# Fitting a minibinder to a head decoration protein

A helical tyrosine stands out at one side of this site on the head decoration protein from Alphaproteobacteria. Beyond it lie aliphatic side chains, a few charges and accessible backbone.

Target sequence: MPVLTQPPSMGDALKYELNPNYTRETVTLAEGTEYPAGAVLGRITVSGHYTFASHGGSDGAELAAGILLYPVDTRLAEATGILLARGPAILSRDALFYDGSIDDAAKIALKHTELTALGIVIRDSA

Starting 91-residue minibinder: DRKKAILLRRFLLNPARLAKEYPEHFEEHMEVMREEIPETVEILEKLLEKYGVSEEEFFDILGEHIEEFRPFKGFSLEELEEFIERVLKER

A model of the two together, with the target as the first chain:
Amino acid sequence: MPVLTQPPSMGDALKYELNPNYTRETVTLAEGTEYPAGAVLGRITVSGHYTFASHGGSDGAELAAGILLYPVDTRLAEATGILLARGPAILSRDALFYDGSIDDAAKIALKHTELTALGIVIRDSA
Amino acid sequence: DRKKAILLRRFLLNPARLAKEYPEHFEEHMEVMREEIPETVEILEKLLEKYGVSEEEFFDILGEHIEEFRPFKGFSLEELEEFIERVLKER
Repeated sequence: MPVLTQPPSMGDALKYELNPNYTRETVTLAEGTEYPAGAVLGRITVSGHYTFASHGGSDGAELAAGILLYPVDTRLAEATGILLARGPAILSRDALFYDGSIDDAAKIALKHTELTALGIVIRDSA
Repeated sequence: DRKKAILLRRFLLNPARLAKEYPEHFEEHMEVMREEIPETVEILEKLLEKYGVSEEEFFDILGEHIEEFRPFKGFSLEELEEFIERVLKER
């Protein structure tokens, strides 16, 4: 029988996840950058593509819409990624990466509220 | 106001899906949401009291209307509440 291998994951940072078939979606990431595992992403309304969620924008990506589970490099072209799109799920706060516009604790807390409404709860590591 | 409606809609959609697809996990999820976003859950609780329905009844009904609810966009908080009221009248 063939052995199924999984791509690299966030390791122990994803503390709980109900069922990957329910909580995860395959999405397209916008061209132009490298996205680490743990990137907090939003969805651009016009294209339907995901990029780093921003603070203060108006293209749809100003609302956090999920968390990228594996690294994806889009510097040369758009590419697919695996998104944690909804809960029930719990992630470690220290595993997350943000756009440069999200540069203080209040802005980070707003993104956590947006993710928690999707059922994605962010907790401190013990 | 508009951000509150978006957050409330997001919060309602997941339990409605869980009630349909993973009912055995519904109560645990709601307990976590009460802990994590109590202000949003409080809005729901006021609606449940207003219309005299249990949380379980509410999400069973919303789940039956999931296809109508899922594409509904651009909600103000008032529009969202009007949608919920209409759906509950059909129970």

That tyrosine, target Y22, meets the binder's first helix and the following loop, while the second helix reaches from target L18 to R123. Nothing here is assayed: all structures and effects on binding are a model's predictions. Each mutant carries a replacement in the binder and is compared with the template, the best design so far.

## 1. E36->V

What does valine do at position 36 of the second helix?

E36->V lowers predicted affinity. Glutamate rests against target V121 and forms a salt bridge with target R123. Valine keeps only the V121 contact, which suggests that the charge pair is useful.

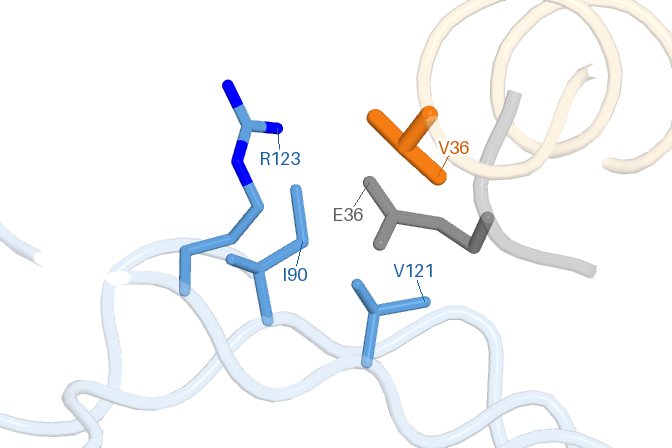
E36->V, with the old binder laid onto the new pose, shows the old side chain in gray, the new in orange, and target I90, V121 and R123 in blue. Each close-up shows one of several predicted models, with close polar atoms joined by dashes; the discussion ignores those that don't recur across predictions.

## 2. M33->R

How does arginine fare one turn earlier?

M33->R underperforms badly in silico. Methionine lies against target G119, whereas the mutant cannot be placed reliably. Glycine lets a neighbor approach the backbone closely, and a bulky charged group probably fits poorly there.

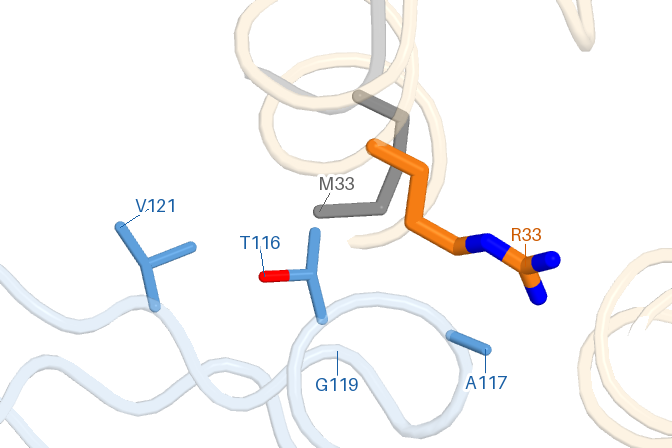
M33->R is shown with target T116, A117, G119 and V121.

## 3. N14->T

What follows when threonine replaces this first-helix asparagine?

Predicted affinity falls sharply with N14->T. Asparagine hydrogen-bonds to target Y22 and the backbone of target G87. Threonine still touches the tyrosine but bonds to the target L118 backbone instead, and binder E21 loses its contact with target Y22. The shorter reach of threonine's polar group may prevent the original bridging.

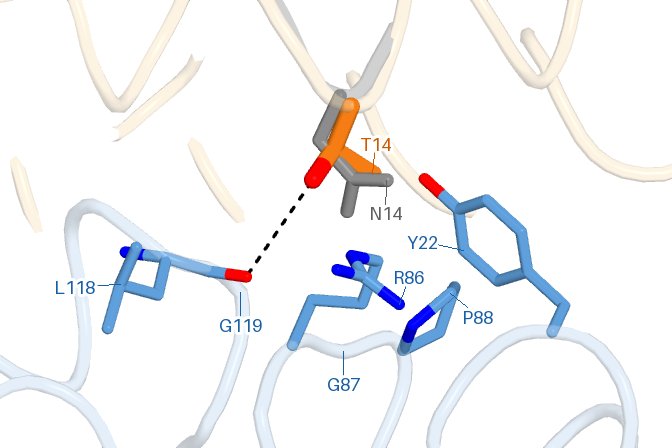
N14->T appears among target Y22, G87 and L118.

## 4. R10->M

Can methionine stand in for arginine on the first helix?

R10->M is predicted to be severely damaging. Arginine hydrogen-bonds to the backbone of target A64 and E114 while lying against target A117 and L118. No dependable complex emerges for the mutant, plausibly because methionine offers length but cannot donate those bonds.

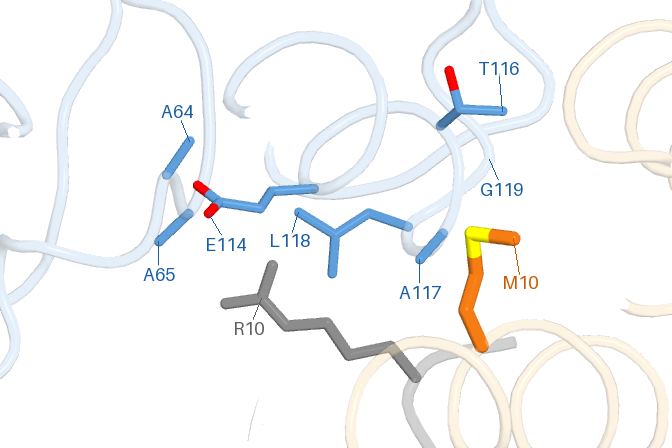
R10->M is laid onto the earlier pose beside target A64, E114, A117 and L118.

## 5. N14->Y

How does a large aromatic side chain behave at position 14?

N14->Y brings a steep fall in predicted affinity. The binding geometry becomes uncertain, so nothing can be said of new contacts. Together with threonine, this suggests that linking target Y22 and G87 depends on asparagine's compact amide.

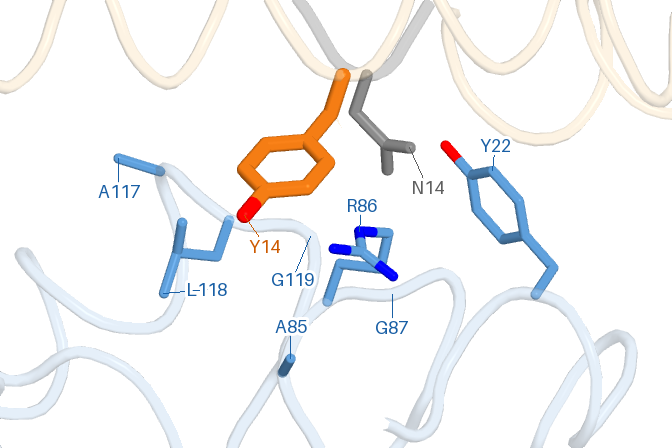
N14->Y is drawn with target Y22, R86 and G87.

## 6. V32->R

What happens with arginine at position 32 of the second helix?

In silico, V32->R underperforms by a wide margin. Valine only grazes target V121, yet the mutant has no trustworthy placement. So faint a contact does not explain the loss.

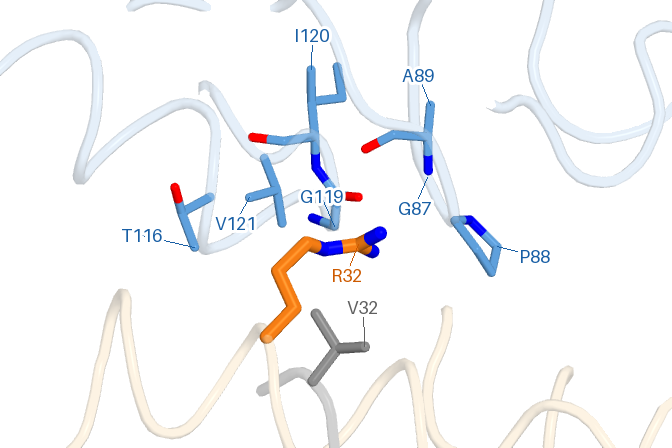
V32->R is overlaid on the earlier pose near target P88, G119 and V121.

## 7. M33->T

Does a small, uncharged residue suit position 33?

M33->T is predicted to be highly damaging. As with arginine, the complex cannot be modelled with confidence. Threonine may be too short to cover target G119, and both results fit a need for a long, flexible, nonpolar side chain.

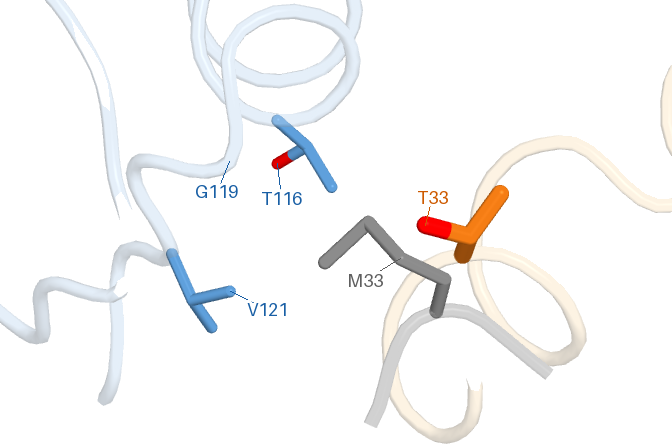
M33->T is laid onto the earlier pose with target T116, G119 and V121.

## 8. E36->F

What does an aromatic ring bring to position 36?

Predicted affinity falls with E36->F. Phenylalanine contacts target I90 and V121 but gives up the salt bridge to target R123. Elsewhere, binder E28 and V32 pick up target Y16, while the losses include the hydrogen bond from binder Y22 to target N19. As with valine, nonpolar contact apparently cannot repay the missing charge.

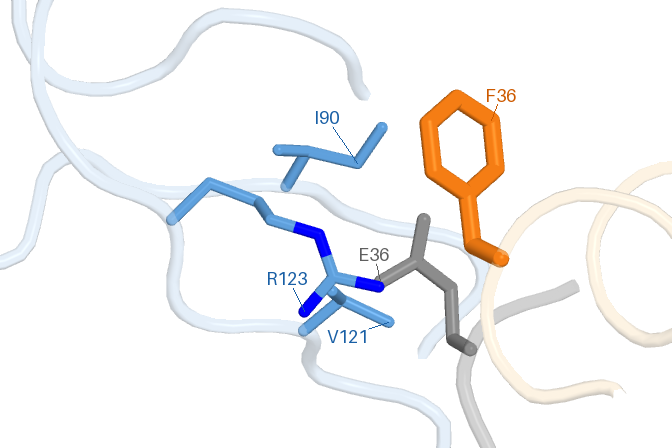
E36->F, with the old binder laid onto the new pose, is shown beside target I90, V121 and R123.

## 9. I6->V

What comes of trimming a carbon from this first-helix isoleucine?

I6->V raises predicted affinity, and the mutant becomes the template. Both side chains lean on target L63. Binder R17 gains contact with target R86 and binder E36 with target T116, while binder R10 and F11 lose interactions with target A117. The smaller residue may let the helices settle differently, though the contacts give no clear cause.

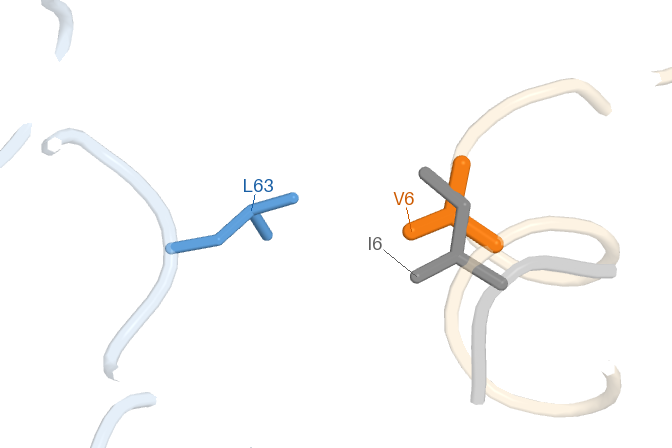
I6->V is shown next to target L63.

## 10. L18->E

How is a negative charge received at binder position 18?

With L18->E, predicted affinity falls steeply. The first-helix leucine nestles against target Y22 and P88, and the mutant yields no convincing arrangement. Burying a carboxylate against those rings would probably cost hydration with little in return.

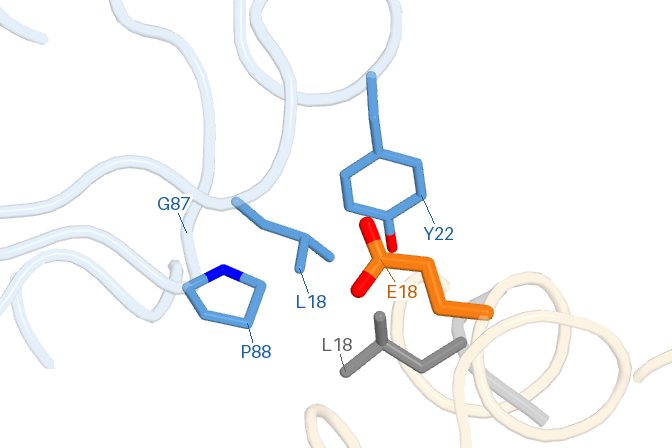
Binder L18->E is overlaid on the earlier pose with target L18, Y22, G87 and P88.

## 11. E21->L

What about the opposite exchange at the end of the first helix?

E21->L is predicted to be tolerated, with no clear change, so the template stays. Leucine lies against target Y22 just as glutamate does, suggesting that this contact needs no charge.

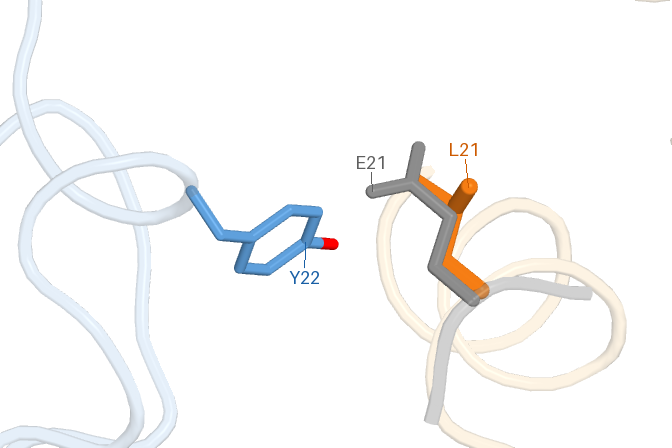
E21->L appears beside target Y22.

## 12. K3->Y

How does tyrosine compare with lysine near the start of the first helix?

K3->Y outperforms the template in silico and is carried forward alongside V6. Lysine forms a salt bridge with target E114. Tyrosine hydrogen-bonds to that glutamate and also packs against it and target L63 and L110. The gain probably comes from covering nonpolar surface while keeping a polar link.

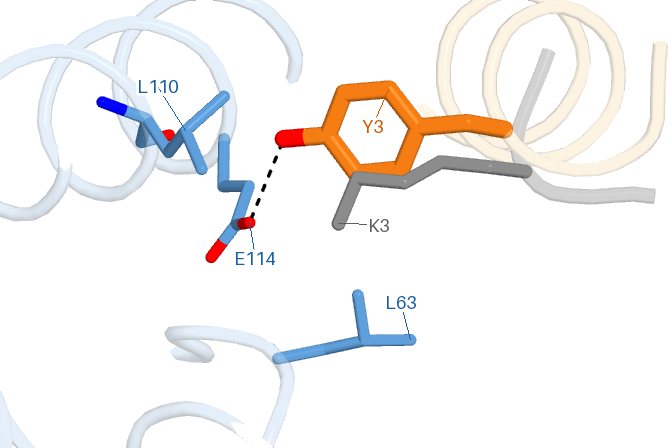
K3->Y is drawn with target L63, L110 and E114.

## 13. V32->E

What does an acidic residue do at position 32?

V32->E is predicted to be very damaging. Valine's glancing touch on target V121 again explains little, and the mutant's position on the target is unresolved. Since either charge does harm, a small nonpolar residue may matter here for local fit or the binder's own fold.

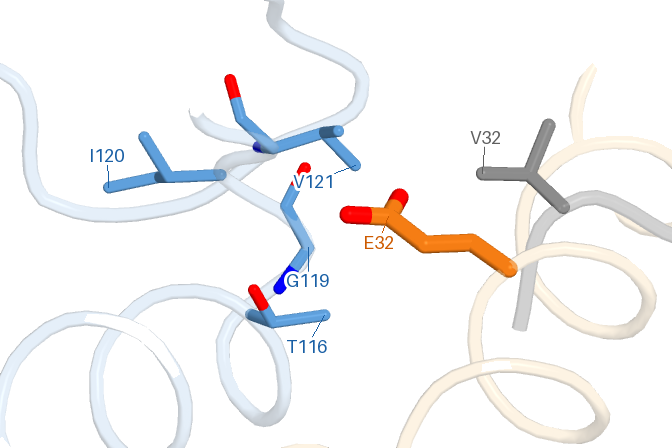
V32->E is laid onto the earlier pose near target T116, G119, I120 and V121.

## 14. Y3->I

Can an aliphatic side chain serve at position 3?

Y3->I underperforms in silico. Isoleucine merely brushes target L63 and E114, losing the hydrogen bond and the contact with target L110. Although binder F11 regains its backbone bond to target A117, tyrosine's reach and hydroxyl seem to be worth more.

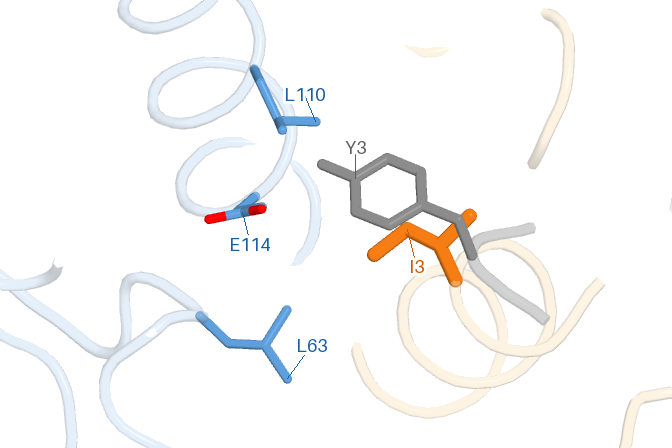
Y3->I is shown with target L63, L110 and E114.

## 15. E21->I

Does a beta-branched residue make a difference at position 21?

Predicted affinity holds roughly level with E21->I, and the template keeps glutamate. Isoleucine preserves the contact with target Y22. Binder N14 trades a backbone hydrogen bond for packing on that tyrosine, and binder F11 bonds to the target A117 backbone. The position appears permissive.

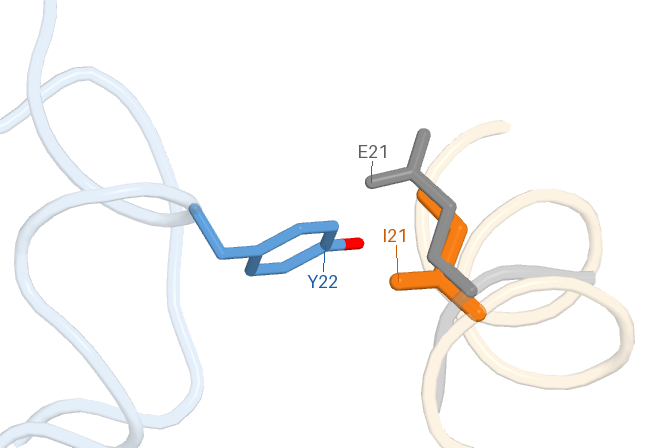
E21->I is drawn next to target Y22.

## 16. F11->E

What results from exchanging this first-helix phenylalanine for glutamate?

F11->E makes predicted affinity fall. Phenylalanine hardly reaches target A117, whereas glutamate packs there and makes a backbone hydrogen bond. Binder H25 and E28 also gain hydrogen bonds, but binder L7, L18 and E21 lose packing on target T113, P88 and Y22, respectively. Those scattered losses may outweigh the new bonds.

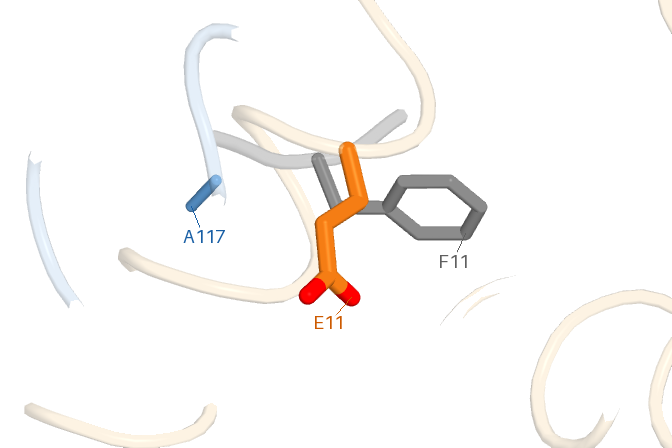
F11->E appears with target A117.

## 17. R10->K

How does lysine, with the same charge, perform at position 10?

R10->K underperforms heavily in silico. In the current template, arginine hydrogen-bonds to the target A64 backbone and touches target L118. Lysine lies against target A117 and L118 without that bond. Some contacts appear elsewhere, but binder V6, L7 and E21 lose others. Taken with methionine, this points to arginine's guanidinium group as the needed feature.

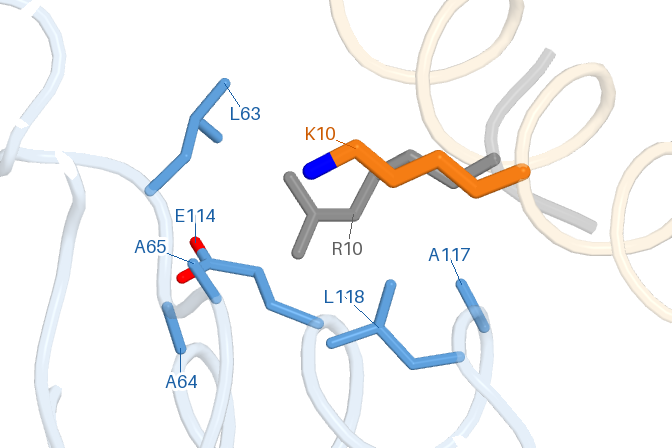
R10->K is shown among target L63, A64, A117 and L118.

## The final design and what the target wants

The best design combines I6->V and K3->Y. It far outperforms the start in silico, and its interface is predicted with confidence.

Final sequence: DRYKAVLLRRFLLNPARLAKEYPEHFEEHMEVMREEIPETVEILEKLLEKYGVSEEEFFDILGEHIEEFRPFKGFSLEELEEFIERVLKER

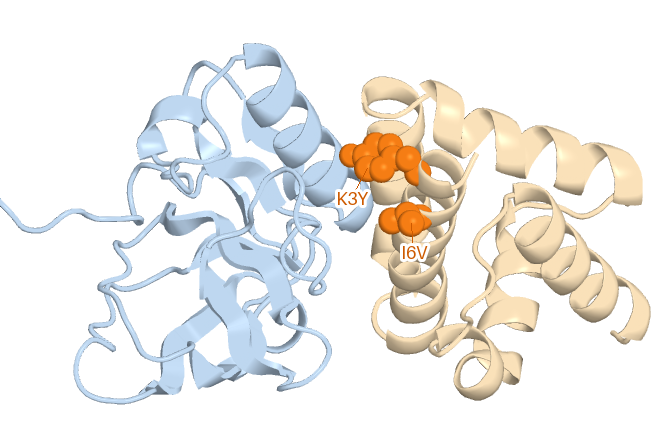
The final complex has the target in pale blue, the binder in pale orange and the side chains that differ from the start as orange spheres.

On the binder's first helix, the predictions favor precise hydrogen bonding: arginine at 10 for the target A64 backbone, and asparagine at 14 for target Y22 and the nearby backbone. They also favor tyrosine at 3, spanning target L63, L110 and E114, valine over isoleucine at 6, and nonpolar leucine at 18 against target Y22 and P88. Position 21 accepts glutamate, leucine or isoleucine about equally.

On the second helix, they favor valine at 32, methionine at 33 over target G119, and glutamate at 36 opposite target R123. They disfavor glutamate at binder positions 11 and 18, either charge at 32, a charged or short polar residue at 33, and nonpolar residues at 36. At 10 and 14, even replacements that preserve charge or polarity carry a large predicted cost.